A nanobody against a Bacillota anti-sigma F factor antagonist

The starting design is a nanobody that lies across two neighboring surfaces of the anti-sigma F factor antagonist from Bacillota. Its CDR3 rests on the target's strands, while CDR1, CDR2 and part of the framework meet the adjacent loops and the start of a helix. All structures and outcomes here are computed, with each mutation's effect inferred from a prediction rather than measured.

Target: MNYKEERPMSLTYEIKHRNMVVRLDAEIDHHHAEEIRDKLDQLIDMNSIKVLIFDFSNTVFMDSSGIGVIMGRYRKMKQMGGDVGLIHVNDHIQRVLKLSGIYRLVKNYESIQDAIKRLV

Starting design: EVQLVESGGGLVQAGGSLRLSCAASGFTFRNHSIYWYRQAPGKEREWVAAIGITGRTAYADSVKGRFTISRDNSKNTVYLQMNSLKPEDTAVYYCNVVVFESLFDSETYWGQGTQVTVSS

Here is the predicted structure of the unmutated complex.
């Protein structure tokens, strides 16, 4: 058995107080969307997250499933009195995000510190 | 110390080919997506191509079908194979990475660039 060849969870995250940063994997597609959604919801609830930040520094592909994960977490966060931000959105992902209409709801920030300051 | 060193630029006739390299050090290369950008004189820097940790690629419309990005994790190196070059491809080409030690501590790094000049 080669555990390194199994698809590991594509979700890397860190929490400080009630702020969570999630670094999305290179691909966010329908193969992983449900697992990502379920894990994020668990973490948000367990840690009473107030600010959720999606980090796209490693993301080179995203389809409608990935958009759905972000949109669903936005709605969840707003229901809980929190908010969502995006960082390190490269030009390719920027085009996908613009076409989806997601920028009507969430903003792209220049840094984690700026996002936290503005969203708290 | 994080370093990105581009090489392989030069003068080539229209229709020709060049292969650029970006040698990386000072971070865990296989865990980071790598980006190519270019900047022509008097113009803003523009994104060209990206390659993720799984090998997924993305390209700007202006280079799709002509350029191919690839990576060799054993050599900590990203390549940009540029075919069917046009005078409009004349620019300094940069590689770029967002490196993190923790998700709350991430930094953007750029190489010093390599000049590509395409003559008619």
């Amino acid at each position: 058995m080669n555990y390194k060849e199994e698809r590991p969870m594509s979700l890397t995250y860190e929490i400080k107080h009630r702020n969570m940063v999630v670094r999305l994997d290179a691909e966010i597609d329908h193969h992983h969307a449900e697992e990502i959604r379920d894990k994020l919801d668990q973490l948000i609830d367990m840690n009473s997250i107030k600010v959720l930040i999606f980090d796209f520094s490693n993301t080179v592909f995203m389809d409608s499933s990935g958009i759905g994960v972000i949109m669903g977490r936005y709605r969840k966060m707003k229901q809980m009195g929190g908010d969502v931000g995006l960082i390190h959105v490269n030009d390719h992902i920027q085009r996908v995000l613009k076409l989806s209409g997601i920028y009507r709801l969430v903003k792209n920030y220049e840094s984690i510190q700026d996002a936290i300051k503005r969203l708290v | 110390e994080v370093q990105l060193v581009e090489s392989g630029g030069g003068l080539v006739q229209a229709g020709g080919s060049l292969r650029l390299s970006c040698a990386a050090s000072g971070f865990t290369f296989r865990n980071h997506s790598i980006y190519w950008y270019r900047q022509a004189p008097g113009k803003e820097r523009e994104w060209v191509a990206a390659i993720g940790i799984t090998g997924r690629t993305a390209y700007a419309d202006s280079v799709k079908g002509r350029f191919t990005i690839s990576r060799d994790n054993s050599k900590n190196t990203v390549y940009l194979q540029m075919n069917s070059l046009k005078p409009e491809d004349t620019a300094v080409y940069y590689c770029n990475v967002v490196v993190f030690e923790s998700l709350f501590d991430s930094e953007t790094y750029w190489g010093q660039g390599t000049q590509v000049t395409v003559s008619s």

Numbering runs sequentially along each chain, not by an antibody scheme. The binder's L103 and F104 cover the strands around target E14 and V21. Its N31, S33 and Y35 hydrogen-bond to the loop containing target S57 and N58, and its R56 pairs with target E27. Each design is made from the best one so far, called the template.

The first design carries A50K, I51V and F100D, and its complex is predicted to be much weaker than the template's. In the template, CDR2 residue A50 sits against target V60, I51 grazes it, and F100 in CDR3 lies along target R23. The variant has no reliable placement. Aspartate might seem a natural partner for R23, but it gives up a broad nonpolar surface, while lysine brings length and charge beside a valine.

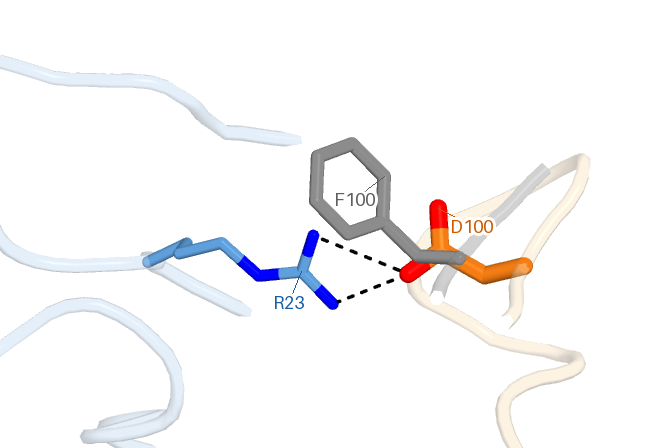
F100D is shown with target R23, the old side chain in gray, the new one in orange and the target in blue. Only one of the repeated predictions is pictured each time, with dashes for its possible hydrogen bonds; the text goes by what most predictions agree on, which may be fewer bonds.

What S33A and F100L do to predicted binding is strengthen it, and this design becomes the template. In CDR1, alanine loses the serine's side-chain hydrogen bond to the backbone of target N58, but keeps its own backbone bond and stays against that residue. Leucine takes over the contact with target R23. Evidently neither the hydroxyl nor the aromatic ring is essential, though the contacts do not explain the gain.

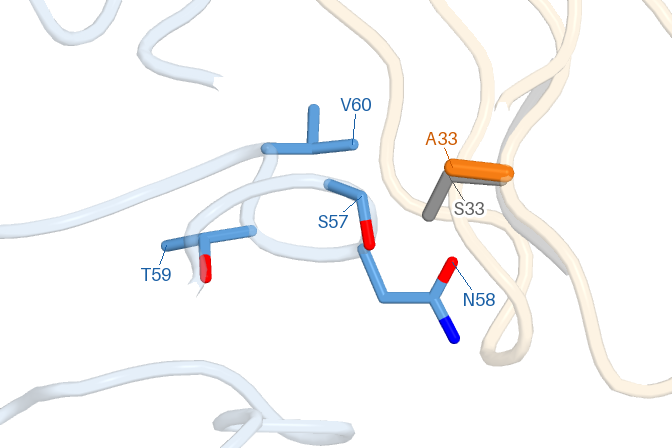
S33A is shown with target S57, N58, T59 and V60.

Grafting N31R, I34M and G52S onto the template leaves its modelled grip about the same, and the mutations are set aside. The binder's R31 preserves the backbone bond to target N58 but brings a positive charge near target R23. Position 34 makes no lasting contact either way, and serine at 52 meets target V60 more fully than glycine does. A small gain and a small repulsion may cancel.

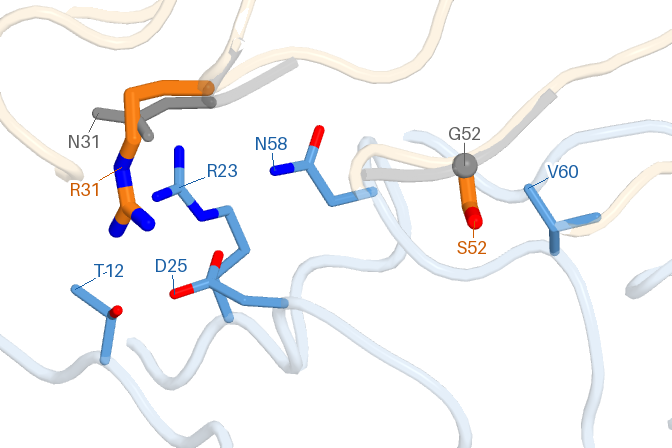
N31R and G52S are shown with target T12, R23, D25, N58 and V60.

With L103Y and S106D, the complex is predicted to hold far less tightly. Tyrosine retains the leucine's strand contacts and adds a hydrogen bond to target T12. Aspartate at 106, where serine only brushes target H88, bonds to that histidine and reaches target I112. The richer contacts do not account for the loss, although stripping water from polar groups can cost more than new bonds repay.

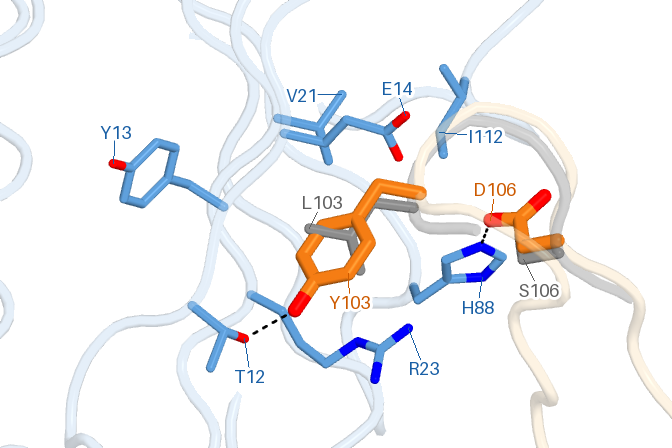
L103Y and S106D are shown with target T12, Y13, E14, V21, R23, H88 and I112.

The expected effect of L100Y and F104L is to weaken binding sharply, leaving no dependable pose. The template's F104 lies among target I15, V21, I112 and I116, flanked by E14, K16 and N19. Leucine may fill this largely hydrophobic site less well. Position 100, beside target R23, has already held a ring, so aromatic bulk there is the less likely cause.

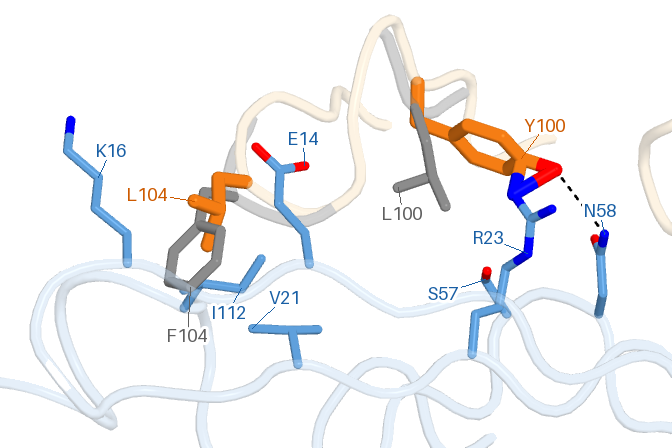
F104L and L100Y are shown with target E14, K16, V21, R23, S57, N58 and I112.

Adding A50Y and I53V greatly loosens the predicted grip, and the binder finds no settled position. Before mutation, A50 touches target V60 and I53 touches target D25. Valine shortens the latter side chain only slightly, whereas tyrosine, like lysine earlier, may be too large for the space beside V60.

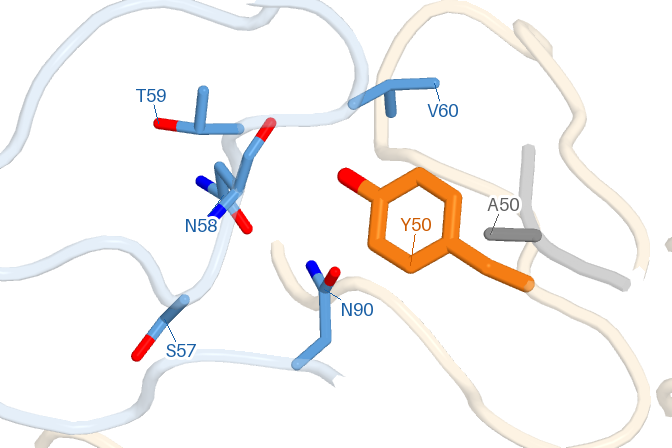
A50Y is shown with target S57, N58, T59, V60 and N90.

The design with G52S and R56I is predicted to bind more tightly, and it becomes the template. Isoleucine gives up the arginine's salt bridge to target E27 and its contact with F61, lying instead against target A26, E27 and V60. The new serine also meets A26. The backbone bonds to target N58 from the binder's N31 and A33 give way to one from I53. The two mutations plausibly seat CDR2 more snugly on these loops, but their shares cannot be separated.

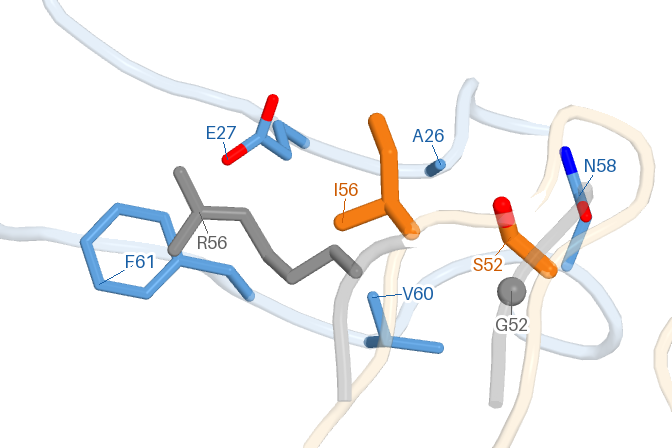
R56I and G52S are shown with target A26, E27, N58, V60 and F61.

What T54V and L103S do to computed binding is weaken it severely, with no trustworthy pose remaining. The binder's T54 only skims target A26, but L103 spans target T12, Y13, E14, V21 and R23. Serine is probably too short and polar to cover that surface.

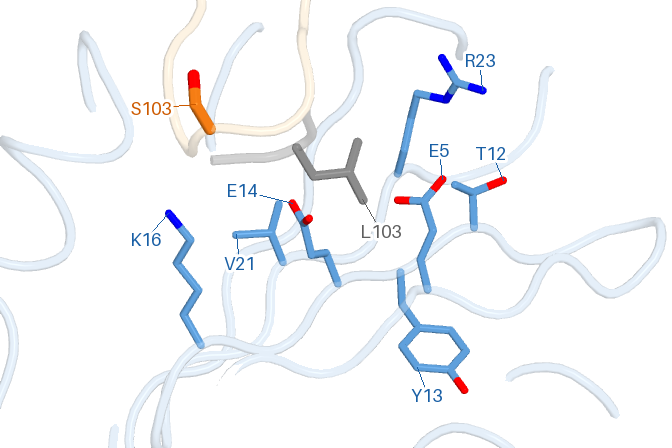
L103S, laid onto the template's pose, is shown with target E5, T12, Y13, E14, K16, V21 and R23.

Grafting on Y35F, I53V and L103K loosens the predicted grip considerably. Phenylalanine still touches target N90 but lacks the hydroxyl that bonds to it and to the backbone of target S57. Valine at 53 loses the backbone bond to target N58, which returns to CDR1. Lysine at 103 keeps most of the strand contacts, but loses target Y13 and puts a like charge near R23. Each mutation has a plausible cost.

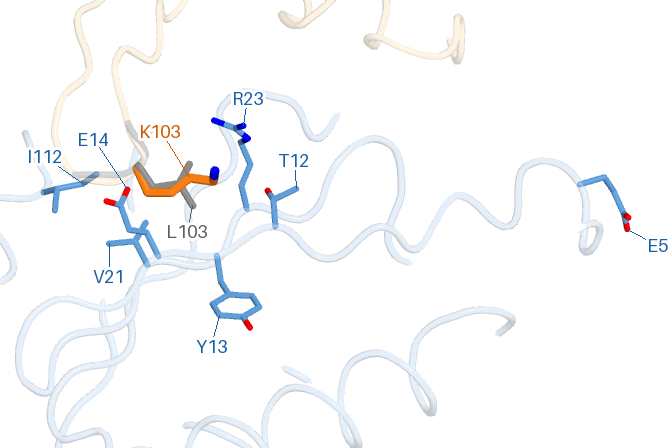
L103K is shown with target E5, T12, Y13, E14, V21, R23 and I112.

The complex with the A58R variant is predicted to be tighter, and the mutation joins the template. Alanine at this CDR2 position touches only target V60. Arginine keeps that contact, extends along target F61 and forms a salt bridge with target E27, while framework W47 loses touch with target D91. As the sole mutation, it earns the credit, probably because it restores the charge pair surrendered at position 56 while the isoleucine there stays in place.

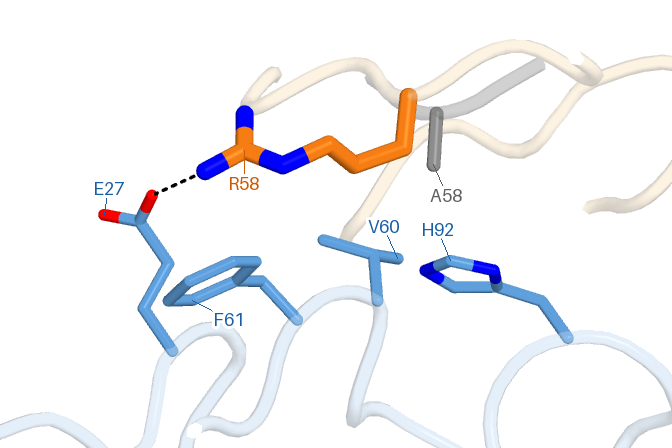
A58R is shown with target E27, V60, F61 and H92.

Together, A50P, T54S and D105R strengthen predicted binding, and all are carried forward. Proline, compact and nonpolar, keeps the alanine's contact with target V60. Positions 54 and 105, previously without steady partners, now lightly touch target A26 and target I112 and Q113, respectively. The binder's W47 regains target D91, while its Y35, Y37 and S106 lose some contact with target T59, D91 and H88. Proline may stiffen CDR2, but these modest shifts single out no cause.

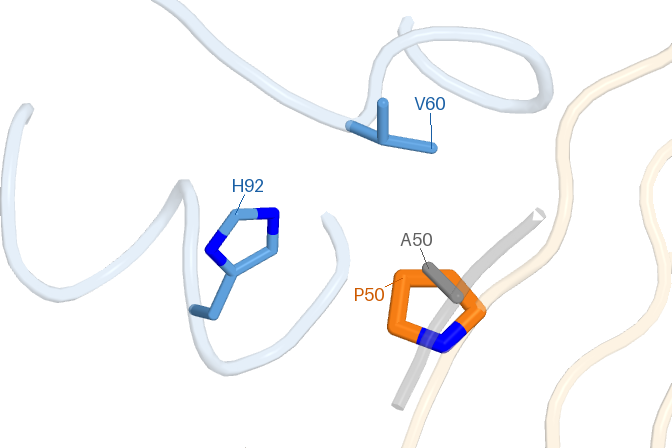
A50P is shown with target V60 and H92.

Introducing Y35W, S52L and R58I greatly slackens the modelled grip. Tryptophan keeps the bond to the backbone of target S57 and reaches V60, but loses the bond to N90. Isoleucine at 58 forfeits target E27 and F61. Leucine at 52 still meets target A26, yet the binder's I53 and I56 lose target N58 and A26, respectively, which suggests that added bulk displaces CDR2.

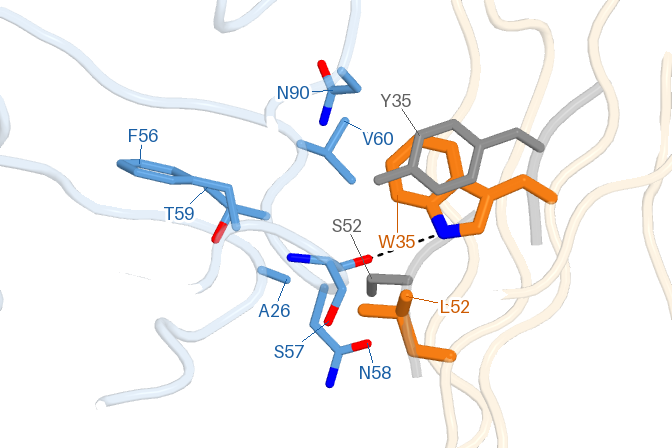
Y35W and S52L are shown with target A26, F56, S57, N58, T59, V60 and N90.

The variant bearing S52R and S106T is expected to bind much less tightly, and its placement is uncertain. In the template, S52 sits against target A26 and S106 hydrogen-bonds to target H88. Arginine may crowd the first site, and threonine's extra methyl may disturb the second despite the retained hydroxyl.

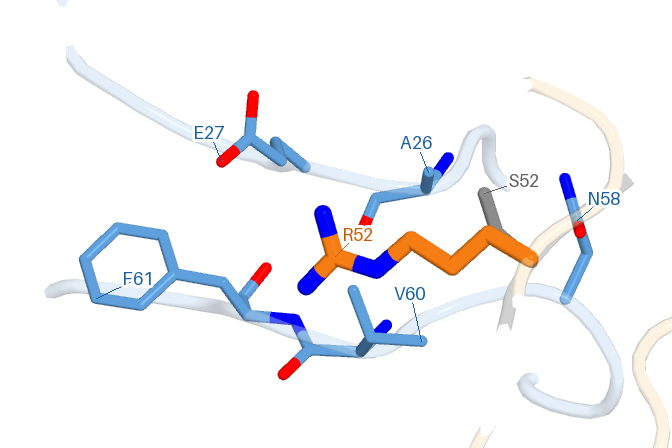
S52R, laid onto the template's pose, is shown with target A26, E27, N58, V60 and F61.

The predicted effect of A33E and R58S is a steep loss of binding, with no well-defined complex. Serine cannot reproduce the arginine's reach to target E27 and F61. Glutamate introduces a long, charged side chain where alanine just skirts target S57 and N58, and may find neither room nor a partner.

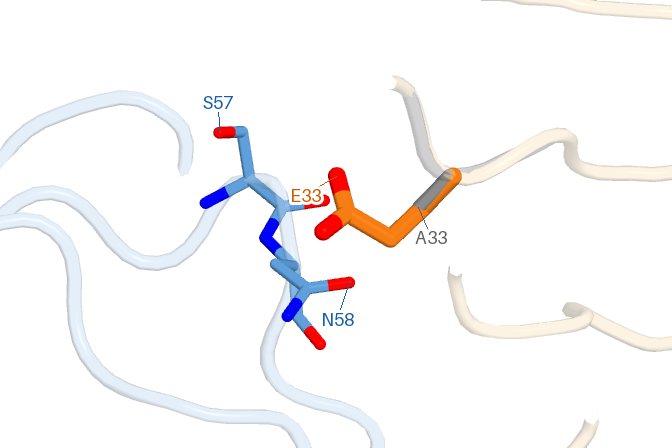
A33E, laid onto the template's pose, is shown with target S57 and N58.

Grafting S102Y alone onto the template markedly loosens its predicted grip. Serine and tyrosine at this CDR3 position both make only glancing contact with target E14. Farther off, the hold on target N58 passes from the binder's I53 back to N31 and A33. The local contacts do not explain so large a loss, though the ring may alter how the loop sits.

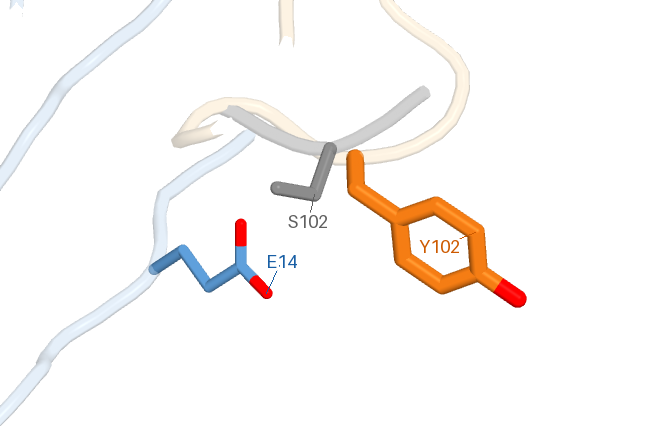
S102Y is shown with target E14.

With S102N, L103Y and S106P, the complex is computed to be far weaker and has no convincing pose. Asparagine enlarges the serine near target E14, and tyrosine again replaces the leucine on the strands. Proline removes the hydroxyl available to target H88 and constrains the backbone, so CDR3 may no longer take its bound shape.

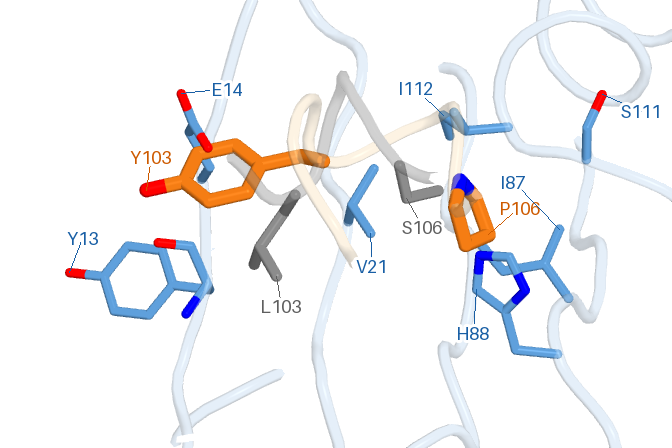
L103Y and S106P, laid onto the template's pose, are shown with target Y13, E14, V21, I87, H88, S111 and I112.

What L103V and F104K do to predicted binding is weaken it drastically, and no pose can be assigned with confidence. Valine has less reach than leucine across the target's strands. Lysine replaces the ring among target V21, I112 and I116 with a charge that would be costly to bury, close to target K16.

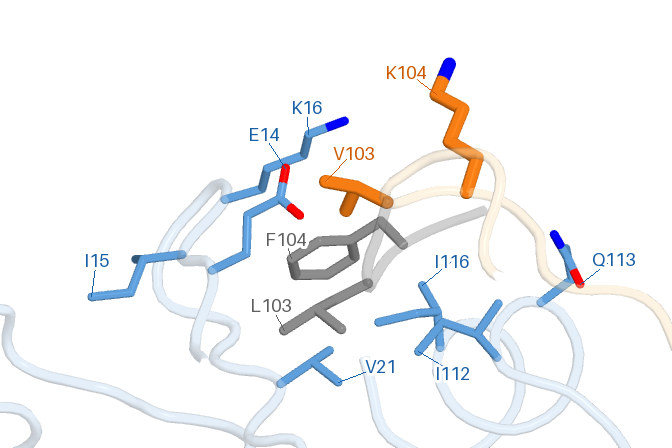
L103V and F104K, laid onto the template's pose, are shown with target E14, I15, K16, V21, I112, Q113 and I116.

The best design overall carries S33A, A50P, G52S, T54S, R56I, A58R, F100L and D105R. It has a confidently modelled interface and is predicted to bind far better than the starting design.

Final design: EVQLVESGGGLVQAGGSLRLSCAASGFTFRNHAIYWYRQAPGKEREWVAPISISGITRYADSVKGRFTISRDNSKNTVYLQMNSLKPEDTAVYYCNVVVLESLFRSETYWGQGTQVTVSS

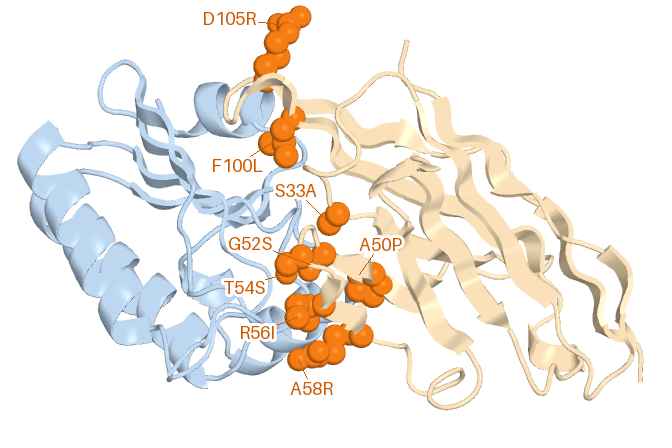
The final complex is shown with the target in pale blue, the binder in pale orange and the side chains that differ from the start as orange spheres.

On the target's strands, the predictions favor leucine at binder position 103 and phenylalanine at 104, covering the surface around target V21 and reaching I112 and I116. Every design that replaces either fares much worse, although always with other mutations present. Serines suit the flanking positions 102 and 106, the latter bonding to target H88, and a tyrosine at 102 is costly even alone.

On the loops, the predictions favor Y35, whose hydroxyl serves target S57 and N90, and a compact CDR2, with proline at 50 against target V60, serine at 52 against A26, and isoleucines at 53 and 56. The best-supported single gain is arginine at binder position 58, which pairs with target E27 while lying along V60 and F61. The binder's W47 and V98 complete the interface at target D91 and H92 and at target S57 and H88. The predictions argue against large side chains at binder positions 33, 50 and 52, against charge at 103 or 104, and against assuming that an extra hydrogen bond makes a better design.